Biochemist: The target is an SRPBCC domain-containing protein from a Solirubrobacterales bacterium: MSEAQAAALAVHHTVHIDAPRERVFELLTDPAQIPSWMPVTALEPRVGGRFEFIRDEWQAEGEVVAFDPPRLVAYTWDWRNQPMGVRTEVRWELEEEDGGTTVHLSHTGFPEGPHRENHDHGWRHYGERLKTVAEGGDPGPDVMEPTDVSESVPR

The starting minibinder is: HKELRAKIAKDNKYNAEMIQYLLFNTIGTAKRVAKTKSEKDRQQYENALKKWIKALEKYLEKVKEQNEEYERLLQ

Modelled complex:
């Protein structure tokens, strides 16, 4: 797979959050706080730590592969029930900017198919929820519309 | 016609994987409705089901187009 193909099979989101970097990192990595914005059921905050996400039939598991507070946390990701069969990687990188935090989220290593697009949809949803909580709001119940087929099918 | 067969196979694999994503969302929301019985969860289930049905209809149309294209090349 070429570097250009690998880049096309990745999710990248950038979100600016009006909150200190240390607060945002705490929301990303404290197992007691992550459930306020994403259904993570395990995150052991150290390299080699266990990661688990459970939302109905969507059950992901992985391992923490980078942990550099308050700048970086990364973990692997594949689905227990319908595995993509590859080790994908989620990375959260934080920079202080203009009195707040710029969050760079990436999810890389997707195989060909609709996998990138479906995960891009999910990360947009959870990125918005993270921003809401970090800025002192309540994102409400976790309601996510499925990917629209008409927008997802290649032409 | 090797290129056409490869394109059809790739498209059909993509479409099947997308249908599977939508099915799993539909199953998950149906199970949540059974647990919570909330109007919000029932709406979420209905939306998931509609998208899954729309996907099936759209991909059936794509298969018809593939069959027509293949037939034209064999003439």
């Amino acid at each position: 797979m070429s570097e250009a193909q690998a880049a096309a099979l990745a999710v990248h989101h950038t979100v600016h959050i009006d909150a200190p970097r240390e607060r945002v990192f705490e929301l990303l990595t404290d197992p007691a706080q992550i459930p306020s914005w994403m259904p993570v059921t395990a995150l052991e905050p150290r390299v080699g730590g266990r990661f688990e996400f459970i939302r109905d039939e969507w059950q992901a598991e992985g391992e923490v592969v980078a942990f550099d507070p308050p700048r970086l946390v990364a973990y692997t990701w594949d689905w227990r029930n319908q595995p993509m069969g590859v080790r994908t990687e989620v990375r959260w990188e934080l920079e202080e900017e203009d009195g707040g935090t710029t969050v760079h989220l990436s999810h890389t290593g997707f195989p060909e198919g609709p996998h990138r697009e479906n995960h891009d949809h999910g990360w947009r949803h959870y990125g918005e929820r993270l921003k809401t909580v970090a800025e002192g709001g309540d994102p409400g119940p976790d309601v996510m519309e499925p990917t629209d087929v008409s927008e997802s099918v290649p032409r | 016609h090797k290129e056409l067969r490869a394109k059809i196979a790739k498209d059909n694999k993509y479409n099947a994987e997308m249908i599977q994503y939508l099915l799993f969302n539909t199953i998950g929301t149906a199970k949540r409705v059974a647990k919570t019985k909330s109007e919000k969860d029932r709406q979420q289930y209905e939306n998931a089901l509609k998208k899954w049905i729309k996907a099936l209809e759209k991909y059936l149309e794509k298969v018809k187009e593939q069959n027509e294209e293949y037939e034209r090349l064999l003439q």

Structural biologist: Every structure and effect on binding here is a computational prediction, not a measurement.

Biochemist: The first variant combines Y14E and M18Q in the binder's first helix. Y14 lies against the target's G113, P114, V153 and P154 and hydrogen-bonds to E117 and the S152 backbone; M18 touches P114, N118 and S152. Tell me if the pair compromises binding.

Structural biologist: Yes, predicted binding is compromised, and the binder has no reliable placement. Polar replacements may suit this proline-rich patch poorly, but neither edit can be singled out. The starting design remains our template.

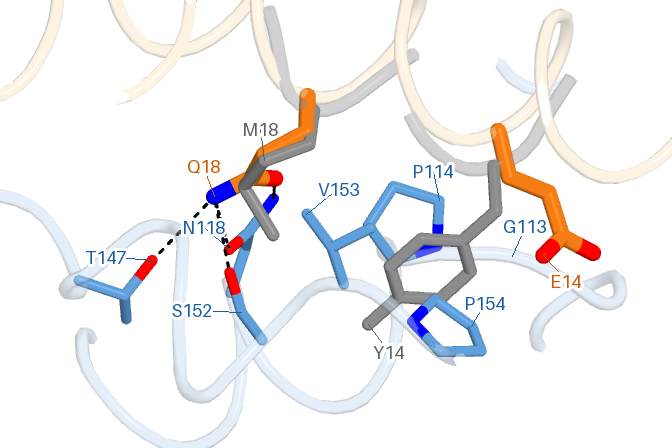
Y14E and M18Q near the target's P114, S152 and P154, with old side chains gray, new ones orange and target residues blue. Dashes in these pictures mark polar contacts in a single prediction; the text counts only contacts that most of the models share.

Biochemist: The binder's R32 forms a salt bridge with the target's D56 but sits near the like-charged R55. Would R32H be a gain or a loss?

Structural biologist: Neither, in the prediction, so the template stays. Histidine rests against the target's V143 instead. Losing an attraction and a repulsion together may roughly cancel out.

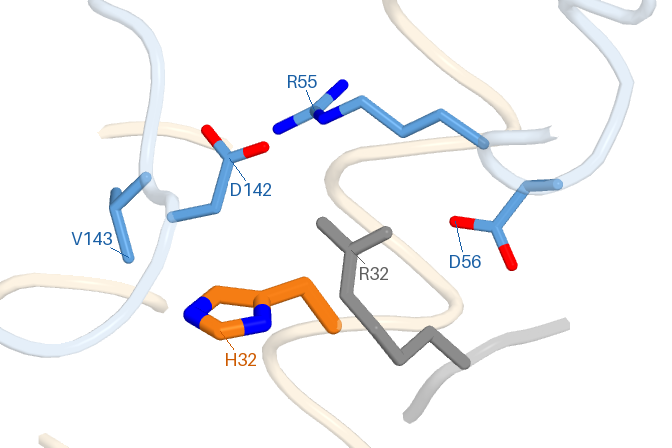
R32H with the target's R55, D56 and V143.

Biochemist: Y14I replaces the tyrosine that hydrogen-bonds to the target's E117 and S152. In the model, does it tighten or loosen the complex?

Structural biologist: Neither; the modelled complex holds about as well, and the edit is not kept. Isoleucine touches the target's E112, G113 and P154, suggesting that nonpolar contact can serve here without those hydrogen bonds.

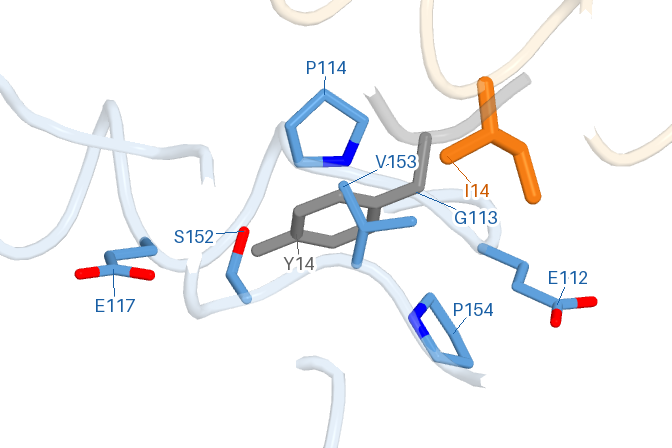
Y14I with the target's E112, G113 and P154.

Biochemist: The binder's Y21 nestles among the target's W58, P114, H115, N118 and H119, hydrogen-bonding to H115. Does Y21I weaken or strengthen the grip?

Structural biologist: The predicted grip is essentially unchanged, so Y21 stays. Isoleucine loses the histidine contacts but still reaches W58, P114 and N118. Covering that surface probably matters more than the hydroxyl.

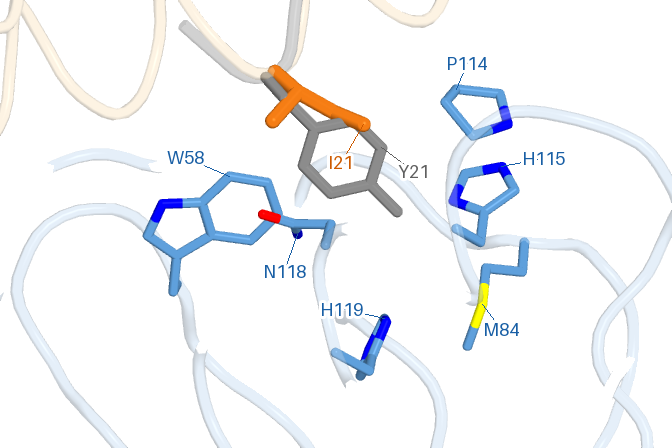
Y21I with the target's W58, P114, H115 and N118.

Biochemist: The binder's K31 makes a salt bridge with the target's E57. Does K31F weaken the interaction?

Structural biologist: No, the computed interaction is essentially unaffected, and the template stands. Phenylalanine lies against E57, so either that contact compensates or the salt bridge contributes little.

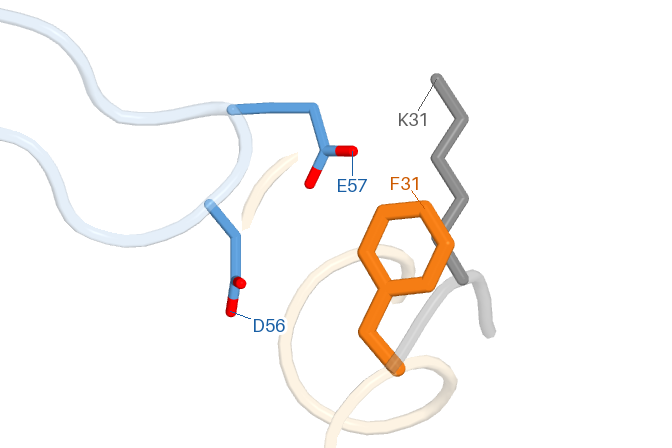
K31F beside the target's D56 and E57.

Biochemist: Next, Y14E comes with F24M. Y14 covers the target's G113, P114 and P154, while F24 touches W58 and Q82. Can you tell me whether this improves or worsens binding?

Structural biologist: Neither; the prediction looks neutral, and the pair is not adopted. Glutamate touches the target's G113 but approaches the like-charged E112, while methionine meets E57, W58 and Q82. Opposing effects could be hiding here. Since Y14E is tolerated in this pairing, M18Q may have contributed to the first variant's loss.

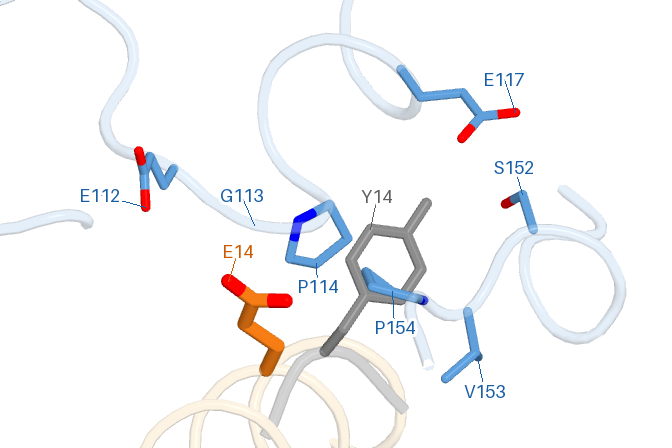
Y14E with the target's E112, G113 and P114.

Biochemist: The binder's E17 leans on the target's P114. Tell me if E17I compromises binding.

Structural biologist: It does, by the prediction, and is dropped. No dependable binding arrangement emerges, so the contacts cannot explain why. A branched nonpolar side chain may fit poorly at this polar edge.

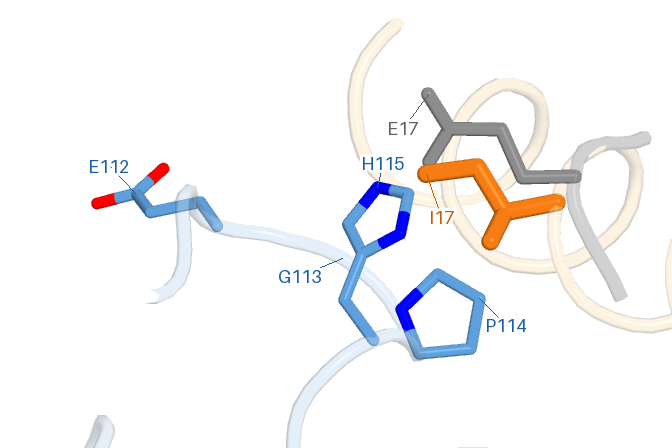
E17I laid onto the template's pose, near the target's P114 and H115.

Biochemist: Now E17I, beside the target's P114, is joined by Q20H, where the glutamine only grazes the target's Q82. Would that be a gain or a loss?

Structural biologist: A predicted loss, again with uncertain docking, so the template stays. E17I alone could account for it; histidine provides no evident rescue.

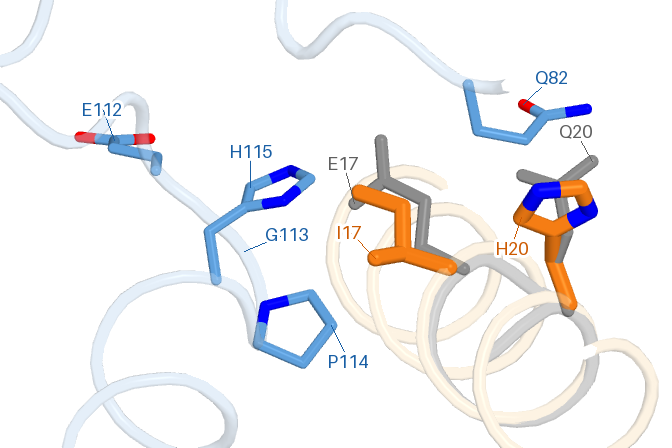
E17I and Q20H laid onto the template's pose, near the target's Q82 and P114.

Biochemist: Take F24M alone, replacing the ring that touches the target's W58 and Q82. Does it tighten or loosen the modelled complex?

Structural biologist: It tightens the modelled complex, and this variant becomes the template. Methionine stays against W58, and the binder's M18 gains contact with the target's V153. A flexible nonpolar chain may settle against the tryptophan more easily than a rigid ring. The neutral result with Y14E now suggests that glutamate offset this benefit.

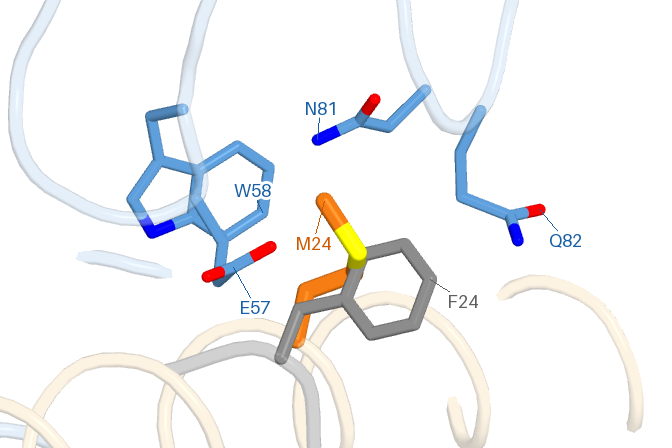
F24M with the target's E57, W58 and Q82.

Biochemist: In this template, Q44 on the binder's second helix just brushes the target's V143 through P146. Does Q44E weaken or strengthen the grip?

Structural biologist: It weakens the predicted grip and is set aside. The binder's position becomes uncertain, but repulsion is plausible, since that target loop carries the acidic D142 and E145.

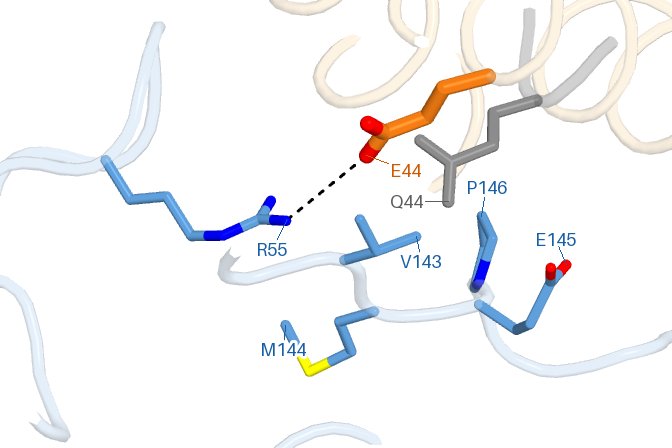
Q44E near the target's V143, M144 and E145.

Biochemist: Suppose Q44E, by that same loop, comes with L23T. The binder's L23 has no consistent contact with the target. Does the pair weaken the interaction?

Structural biologist: Yes, the computed interaction weakens, without a trustworthy pose, and neither edit is kept. Q44E already does that alone, so we learn little about L23T.

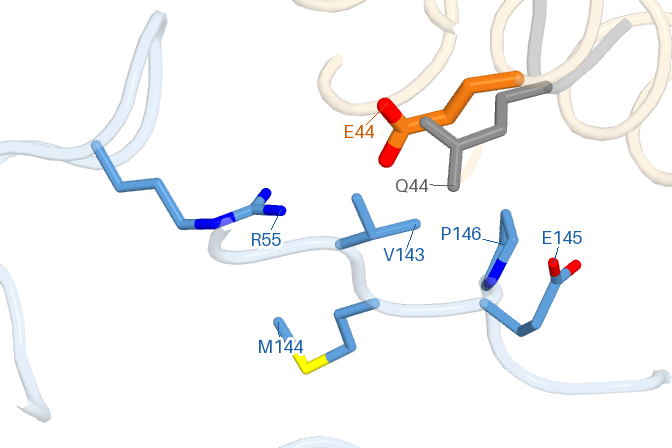
Q44E with the target's R55 and V143 through P146.

Biochemist: The binder's D11 touches the target's R155, and Y21 sits among W58, P114, H115, N118 and H119. Do D11E and Y21D together improve or worsen binding?

Structural biologist: They worsen predicted binding greatly and are discarded. The model finds no convincing placement. Since isoleucine was tolerated at 21, I suspect the cost of burying a short, charged aspartate beside tryptophan and proline, though D11E may contribute.

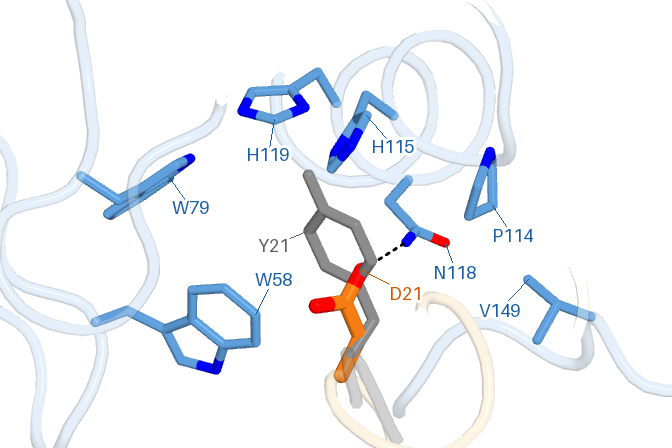
Y21D among the target's W58, P114, H115 and N118.

Biochemist: The binder's N12, in the first helix, and E46, in the second, make no lasting contact with the target. Tell me if N12D with E46A compromises binding.

Structural biologist: It doesn't; predicted binding becomes much stronger, and this is the new template. Neither new residue steadily touches the target, but the pose shifts. The binder's D11 moves from the target's R155 to P154, and its R32 gains contact with R55 and a hydrogen bond to the D142 backbone. Alanine favors helices and might steady the binder, but the contacts don't reveal the cause, and neither edit can take the credit alone.

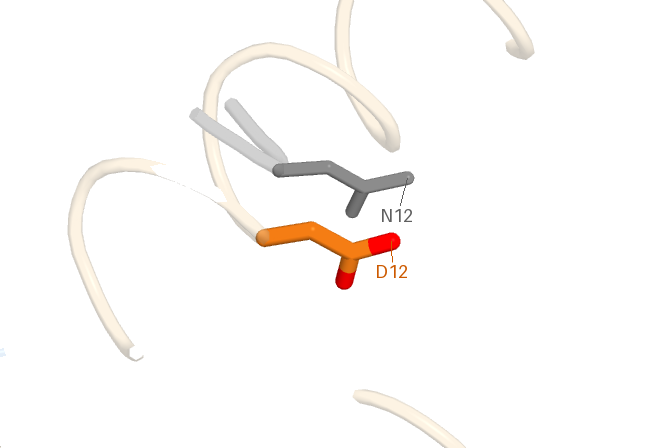
N12D, with no target residue close enough to be drawn.

Biochemist: The binder's Y59, in the second helix, rests on the target's V149, S152 and V153. Would Y59E be a gain or a loss?

Structural biologist: Neither one, as modelled, so Y59 stays. Glutamate gives up those contacts and forms a salt bridge with the target's R155, apparently an even trade.

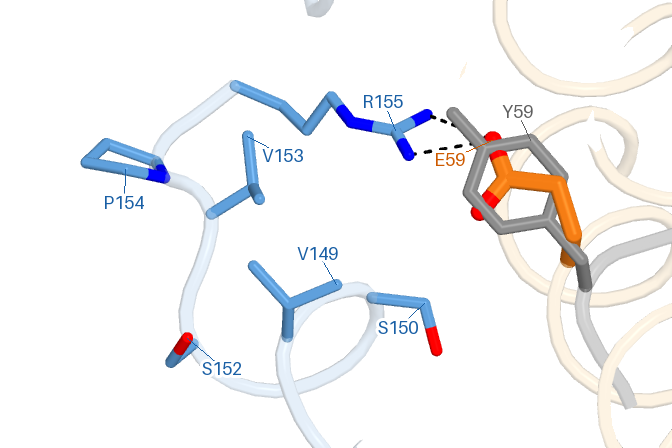
Y59E with the target's V149, V153 and R155.

Biochemist: Now R32Y with W52V. R32 touches the target's R55, pairs with D56 and hydrogen-bonds to the D142 backbone. W52 lies along M144, E145 and P146, hydrogen-bonding to the M144 backbone. Does the modelled complex tighten or loosen?

Structural biologist: The modelled complex loosens, and the template stays. Tyrosine still touches R55 and D56 but loses the salt bridge and hydrogen bond; valine reaches only P146. R32H was tolerated earlier, which casts suspicion on losing the tryptophan, but that was before the pose shifted, so either edit could be responsible.

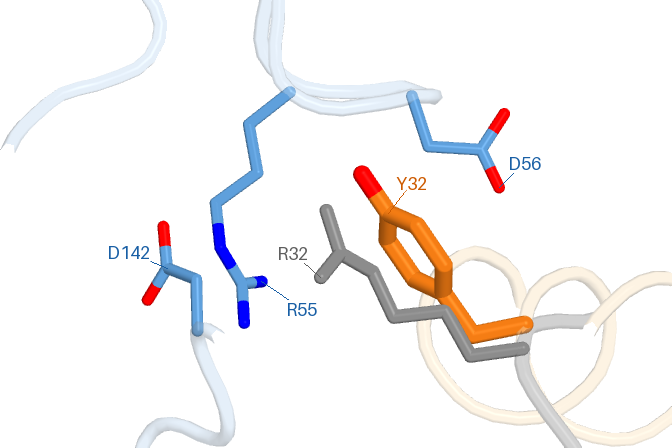
R32Y with the target's R55, D56 and D142.

Biochemist: The binder's N15 only skims the target's P154. Does N15M weaken or strengthen the grip?

Structural biologist: Neither; the expected grip is about the same, and the edit is not kept. Methionine settles against P154, but the binder's Y14 and Q66 lose hydrogen bonds to the target backbone, perhaps offsetting the added contact.

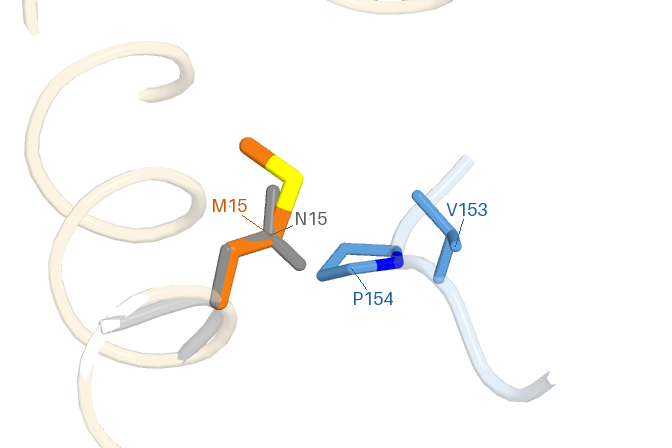
N15M beside the target's V153 and P154.

Biochemist: Which design is best overall?

Structural biologist: The one carrying N12D, F24M and E46A. Its interface is confidently modelled, and it is predicted to bind far better than the start: HKELRAKIAKDDKYNAEMIQYLLMNTIGTAKRVAKTKSEKDRQQYANALKKWIKALEKYLEKVKEQNEEYERLLQ

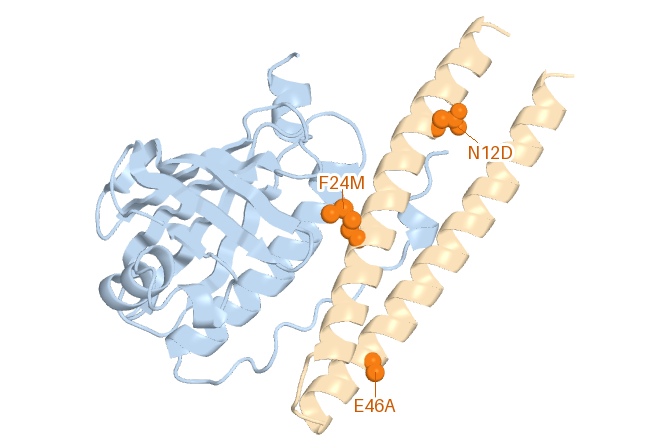
The final complex, with the target pale blue, the binder pale orange and side chains that differ from the start as orange spheres.

Biochemist: What does this target want from a binder?

Structural biologist: The predictions favor a largely nonpolar face on the first helix. The binder's Y14 and Y21, each replaceable by isoleucine in the starting design, cover the target's P114 region and W58. Methionine is preferred to phenylalanine at 24, also against W58, while M18 and L22 meet the target's V149. On the second helix, the binder's W52 lies along the target's M144 through P146, and Y59 covers V149 and V153, although glutamate there can reach R155 instead.

Around that face, the binder's K10, K31, R32, K51 and K58 pair with the target's E112, E57, D56, E145 and D148, though the bridges from 31 and 32 were individually dispensable early on. The predictions also favor keeping glutamate at 17, and D12 with A46 away from the interface. They disfavor isoleucine at 17, glutamate at 44 beside the acidic loop and, on evidence from paired edits only, aspartate at 21, polar replacements at both 14 and 18, and R32Y with W52V.